# Side-chain swaps in a minibinder against a DUF218 domain-containing protein

The target is a DUF218 domain-containing protein from Candidatus Uhrbacteria bacterium, possibly a single domain of it.

Target sequence: MNSRRIEAVTVMFCGPHDNDGMVSFRRVDHAITVANRESSPLLLAGDARRGYDLVLFRIRAIEGGVRDVQNLYHPKANTLSDAGSLARQLLTPRFQQVVEILLVTDSWHMARASCMLAGELARICQGRTFTLVSKDVTIGPTPPEHVLDGELRGKEDYLRGAYGQRAVVQPFGKPSAGRV

Starting binder sequence: MTAIIITYYNDDGDVVPIVSSNARLLSVERDDDDDTVTFRYVVNGDDLRTLTPKLYEGHPIYLIILDFD

Folding the sequences together gives this model.
Amino acid sequence: MNSRRIEAVTVMFCGPHDNDGMVSFRRVDHAITVANRESSPLLLAGDARRGYDLVLFRIRAIEGGVRDVQNLYHPKANTLSDAGSLARQLLTPRFQQVVEILLVTDSWHMARASCMLAGELARICQGRTFTLVSKDVTIGPTPPEHVLDGELRGKEDYLRGAYGQRAVVQPFGKPSAGRV
Amino acid sequence: MTAIIITYYNDDGDVVPIVSSNARLLSVERDDDDDTVTFRYVVNGDDLRTLTPKLYEGHPIYLIILDFD
């Protein structure tokens, strides 16, 4: 057993709905807590054009005690490119032993973010298996309905192959208890 | 290339996706006595994997098979 290998990473996706900075810093603080608890690197994925400042978030994470912080900088980032940037980073020698990914984003975004990340990991990281752990945060008002509708539509579009893949989805459920 | 994603709920109520690229499903077996589903699949043609998550009422397990060609 080699305790010096990196087996887990924490990644934060910047949400598409936050220009005031207060929600963004609370999101970063949650990511810092997760990364410190897991003793993992923290990877910050985001889009500097949209008022997110990955430099400030990195500084805050270092001040919060995270020993290993990397920015996954993309000048035109969206959820798909954030997922792709992480997947490609996991191909580098440092991260070839990673089997666990702790995903930090807002609770309202987690369903689409995790779905797209799982798909991009499967597409890009051939021959690897990952456990994704949802570490969502609820730190602001619920977004407007049109934002939530966009989340659902974006996830459905991904699964239908709008980004070049086809999915078959099969549920396995335990029906709600009826009268006995 | 085909990939398998299995999403389930752990004992803490968190959704946990397991992602396996280059995988082929071998069997899915539901055990109603234990409230589990067992997925058997092979990764990279020779790496047999078994996953047996629990079923919780109102929290379905999803099997997602992605084809990237």
């Amino acid at each position: 057993m080699n305790s010096r290998r990196i087996e887990a990473v924490t990644v934060m996706f910047c949400g598409p709905h936050d220009n005031d900075g207060m929600v963004s810093f609370r999101r970063v603080d949650h990511a810092i807590t997760v990364a410190n608890r897991e003793s993992s690197p923290l990877l910050l994925a985001g889009d500097a054009r949209r008022g997110y400042d990955l430099v400030l978030f990195r500084i805050r994470a270092i001040e919060g005690g995270v020993r290993d912080v990397q920015n996954l900088y993309h000048p035109k980032a969206n959820t798909l490119s954030d997922a792709g940037s992480l997947a490609r980073q996991l191909l580098t020698p440092r991260f070839q032993q990673v089997v666990e990914i702790l995903l930090v984003t807002d609770s309202w975004h987690m369903a689409r973010a995790s779905c797209m990340l799982a798909g991009e990991l499967a597409r890009i990281c051939q021959g690897r298996t990952f456990t994704l752990v949802s570490k969502d945060v609820t730190i602001g008002p619920t977004p407007p309905e049109h934002v939530l509708d966009g989340e659902l539509r974006g996830k459905e579009d991904y699964l239908r192959g709008a980004y070049g893949q086809r999915a078959v989805v099969q549920p396995f459920g335990k029906p709600s208890a009826g009268r006995v | 290339m085909t990939a398998i994603i299995i999403t389930y709920y752990n004992d803490d109520g968190d959704v946990v996706p397991i992602v396996s690229s280059n995988a082929r499903l071998l069997s899915v077996e539901r055990d109603d006595d234990d409230d589990t589903v067992t997925f058997r699949y092979v990764v990279n043609g020779d790496d047999l994997r078994t996953l047996t998550p629990k079923l919780y009422e109102g929290h379905p397990i999803y099997l997602i098979i992605l084809d990237f060609d």

All structures and binding effects described here are computed, not measured.

## I65→L

Mutant I65→L has diminished predicted binding, so the starting binder remains the best design so far. Both residues make the same backbone hydrogen bond with target V168, so the contacts do not explain the loss. Isoleucine's greater preference for strands may matter.

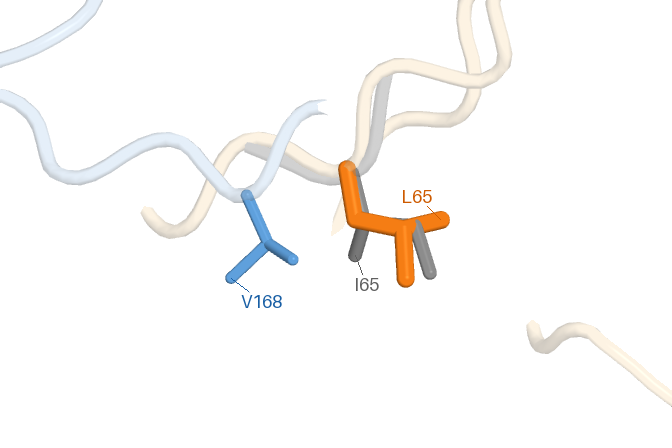
Binder swap I65→L beside target V168, with the old side chain gray, the new one orange and target residues blue. Here and below, any dashes link polar atoms that lie close in one sampled model; only those that persist from model to model count as bonds in the text.

## L66→Q

Carrying L66→Q, the binder is greatly impaired in predicted binding, and the swap is dropped. Binder L66 rests against target A167, whereas the glutamine mutant cannot be placed reliably. A polar amide probably suits this nonpolar contact poorly.

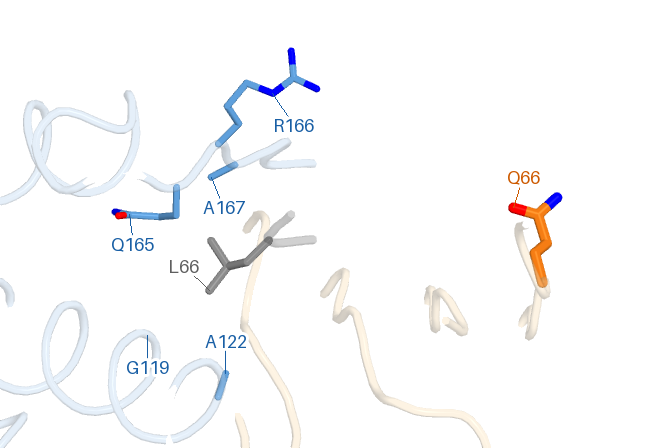
L66→Q overlaid on the earlier pose, near target G119, A122, Q165, R166 and A167.

## V28→L

With V28→L, predicted binding stays about where it was, and valine is retained. Either side chain lies against the ring of target F172, suggesting room for a slightly larger aliphatic group. Elsewhere, binder S21 rearranges its hydrogen bonds and binder R49 loses its bond to target T129.

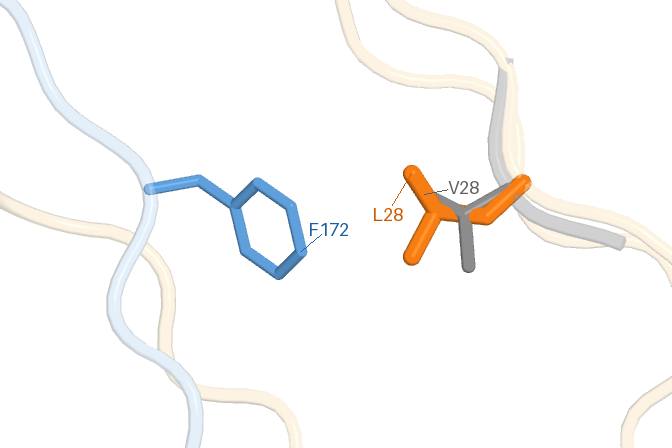
V28→L beside target F172.

## Y62→P

With Y62→P, the binder's modelled hold on the target loosens, and the swap is rejected. Binder Y62 leans on target P171, while proline only grazes target Q170. Proline also lacks a backbone NH, which may disturb the binder strand that pairs with the target here.

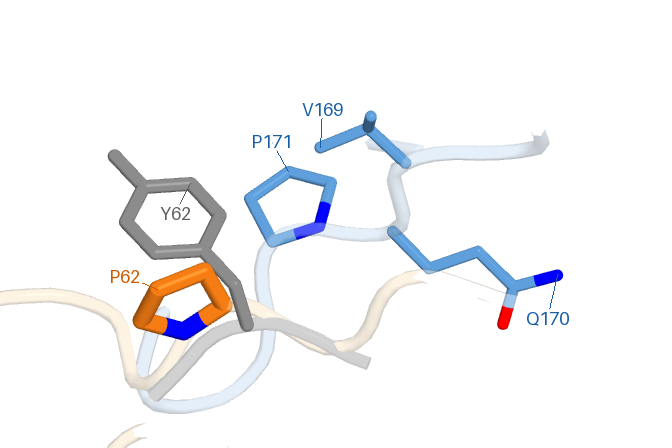
Y62→P near target V169, Q170 and P171.

## S21→V

Mutant S21→V shows reduced predicted binding and is set aside. Binder S21 nestles against target A122 and Q126 and hydrogen-bonds to the backbone of target C125, G127 and R128. The valine mutant has no dependable pose, plausibly because it replaces a small hydroxyl-bearing side chain with a branched, nonpolar one.

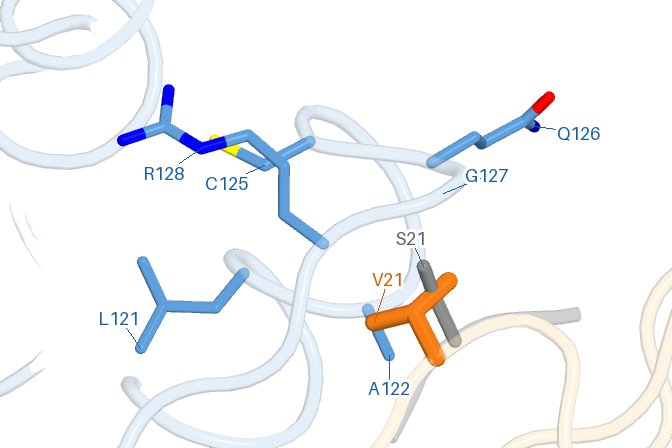
S21→V among target L121, A122, C125, Q126, G127 and R128.

## Y62→E

Carrying Y62→E, the binder is greatly improved in predicted binding and becomes the best design so far. Glutamate gives up tyrosine's contact with target P171, but forms a salt bridge with target K155 and lies against target V169.

Further away, binder D14 gains contact with target V133 and a salt bridge with target K135, and binder V15 pairs its backbone with target S134. Charge complementarity and this longer strand pairing probably both contribute.

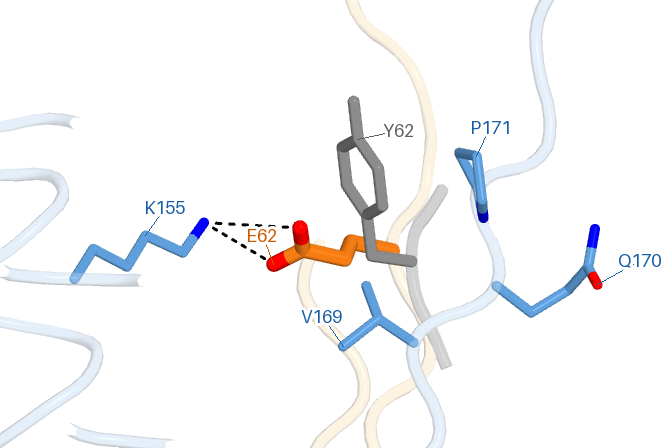
Y62→E near target K155, V169, Q170 and P171.

## D34→A

For D34→A, predicted binding goes down, so the best design so far keeps Y62→E alone. Neither residue makes lasting contact with the target from this binder loop. Binder V19 loses contact with target L121 and F130 while other contacts form, so any effect is probably indirect.

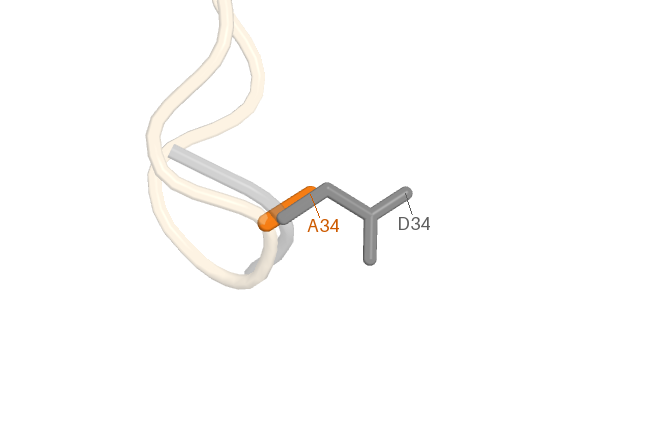
D34→A, with no target residue close enough to draw.

## I18→V

With I18→V, the predicted hold tightens, and the swap joins Y62→E in the best design so far. Both side chains merely brush target T129, F130 and T131. Binder L63 gains contact with target F172, but it also does so in the D34→A mutant, leaving the improvement without a clear explanation.

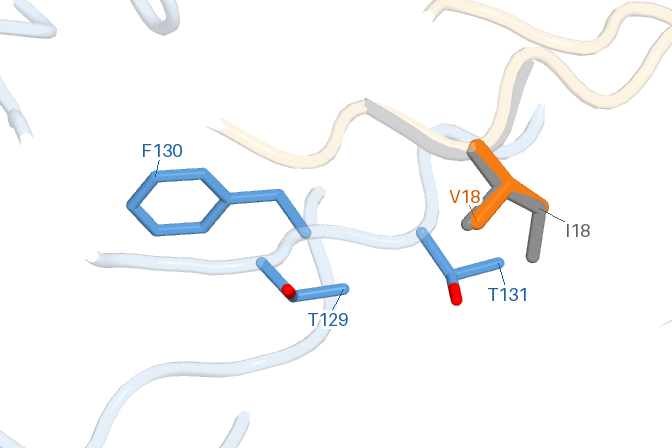
I18→V beside target T129, F130 and T131.

## S20→I

Mutant S20→I has sharply diminished predicted binding and is discarded. Binder S20 touches and hydrogen-bonds to target T129, whereas isoleucine only skims target R128 and T129. Binder N44 also loses its hydrogen bond and contact with target G127. A bulky, nonpolar group seems to unsettle this polar corner.

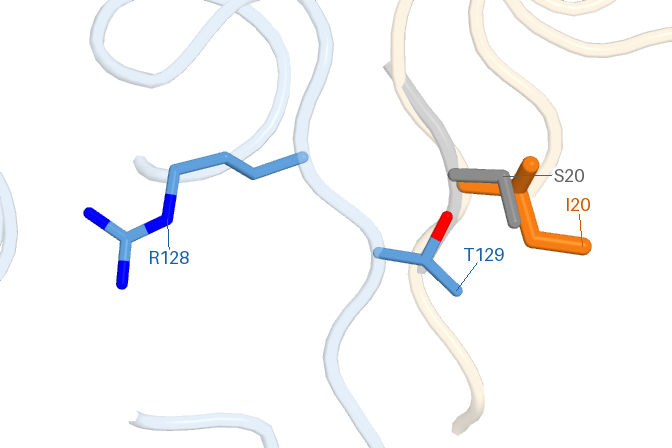
S20→I beside target R128 and T129.

## L66→D

Carrying L66→D, the binder is expected to bind far less well, so leucine stays. As with glutamine, no trustworthy pose emerges to replace the one with leucine against target A167. Together, these mutants suggest that the position needs a hydrophobic side chain.

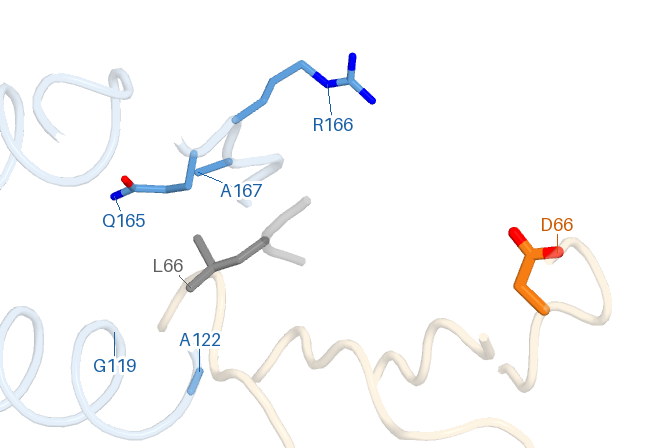
L66→D overlaid on the earlier pose, near target G119, A122, Q165, R166 and A167.

## V19→I

For V19→I, predicted binding falls steeply, and valine is kept. Isoleucine preserves the contacts with target A118 and A122 and the backbone hydrogen bond with target F130, and additionally presses against F130. No lost contact accounts for the result, though the extra carbon may crowd the space between the target's helix and strand.

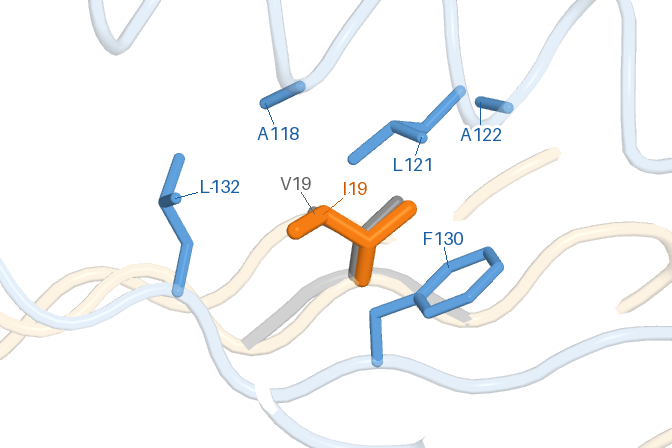
V19→I among target A118, L121, A122, F130 and L132.

## E57→A

With E57→A, the modelled hold is essentially unchanged, and the swap is not adopted. Glutamate and alanine alike make only glancing contact with target K174, so the charge on this binder loop appears to contribute little.

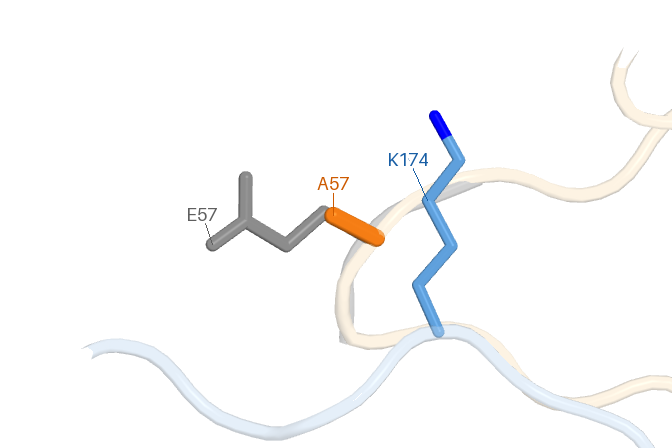
E57→A near target K174.

## E62→M

Mutant E62→M weakens predicted binding, so glutamate remains. Methionine trades contact with target V169 for target P171, the partner of the original tyrosine, and binder D14 loses its contacts with target V133 and K135. Like tyrosine and proline, methionine offers no negative charge to target K155, which may explain the preference for glutamate.

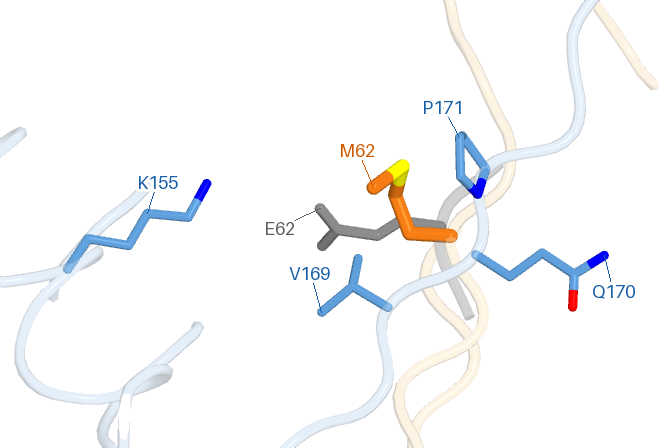
E62→M near target K155, V169, Q170 and P171.

## I61→F

Carrying I61→F, the binder is severely impaired in predicted binding, and the swap is rejected. Phenylalanine keeps the backbone hydrogen bond with target F172 and adds side-chain contact with it. The contacts leave the loss unexplained, although the ring may fit poorly among the binder residues already surrounding target F172.

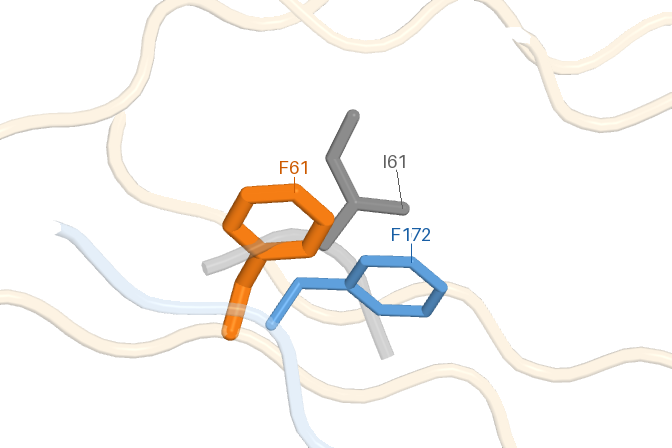
I61→F beside target F172.

## P17→R

For P17→R, predicted binding goes up, and the swap joins I18→V + Y62→E in the best design so far. Arginine preserves proline's backbone hydrogen bond and contact with target L132. It also reaches the target helix, lying against S114 and C115 and hydrogen-bonding to S114.

That reach apparently outweighs the nearby positive charge of target K155 and the loss of binder L63's contact with target F172. Binder S20 also loses its hydrogen bond to target T129, suggesting that this bond alone does not explain the S20→I result.

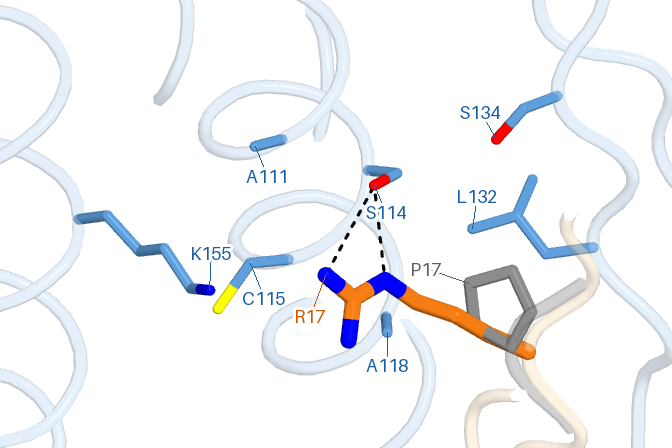
P17→R among target A111, S114, C115, A118, L132, S134 and K155.

## R49→Y

With R49→Y, the predicted hold loosens markedly, and arginine stays. Binder R49 only grazes target T129, and tyrosine makes no persistent target contact. However, the backbone pairing with target S134 shifts from binder V15 to V16, and binder D14 loses its contacts with target V133 and K135. The cost may come indirectly from this altered strand pairing.

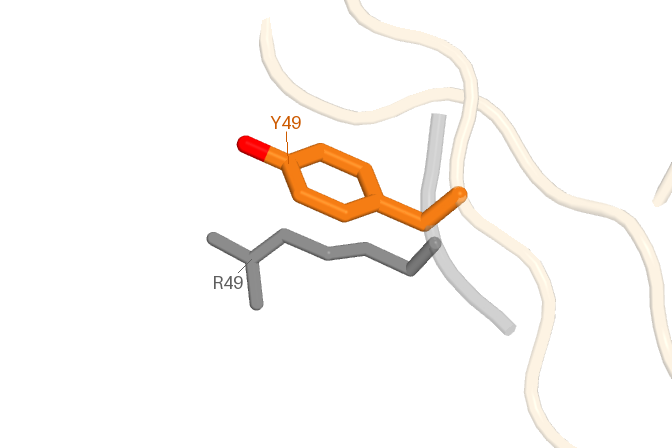
R49→Y with the old binder overlaid on the new pose and no target residue close enough to draw.

## The resulting design

The best design overall carries P17→R + I18→V + Y62→E. Its modelled interface is confident, and its predicted binding is far better than that of the starting binder.

Final binder sequence: MTAIIITYYNDDGDVVRVVSSNARLLSVERDDDDDTVTFRYVVNGDDLRTLTPKLYEGHPIELIILDFD

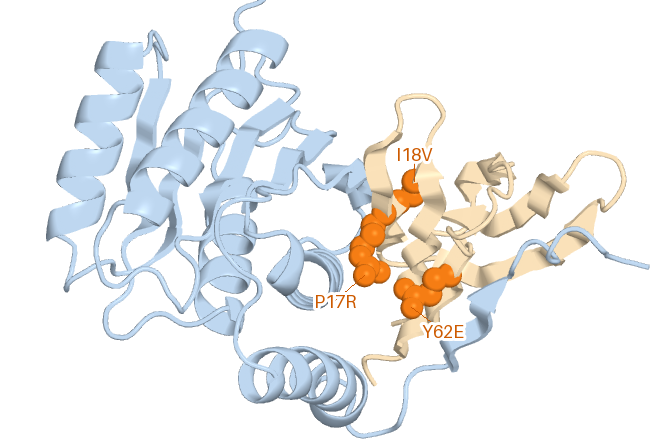
The final complex, with the target pale blue, the binder pale orange and side chains that differ from the start as orange spheres.

## What the target wants from a binder

The predictions favor a binder that pairs backbones with the target in two places: binder residues 15–21 along target R128–S134, and binder residues 61–65 along target V168–F172.

On the first of these binder strands, they favor a long hydrogen-bonding arginine at 17 reaching target S114, compact valines at 18 and 19, and small polar serines at 20 and 21. Binder D14 adds a salt bridge with target K135.

On the second, they favor isoleucine at 61 and 65, an acidic glutamate at 62 facing target K155, and hydrophobic leucine at 66 against target A167. Target F172 is surrounded by nonpolar binder residues V28, V37, F39, L55 and I61, with leucine tolerated at 28.

The predictions disfavor added bulk at binder positions 19 and 61, branched nonpolar residues at 20 and 21, polar residues at 66, and the uncharged residues tried at 62. They also favor keeping binder D34 and R49, although neither makes much contact with the target.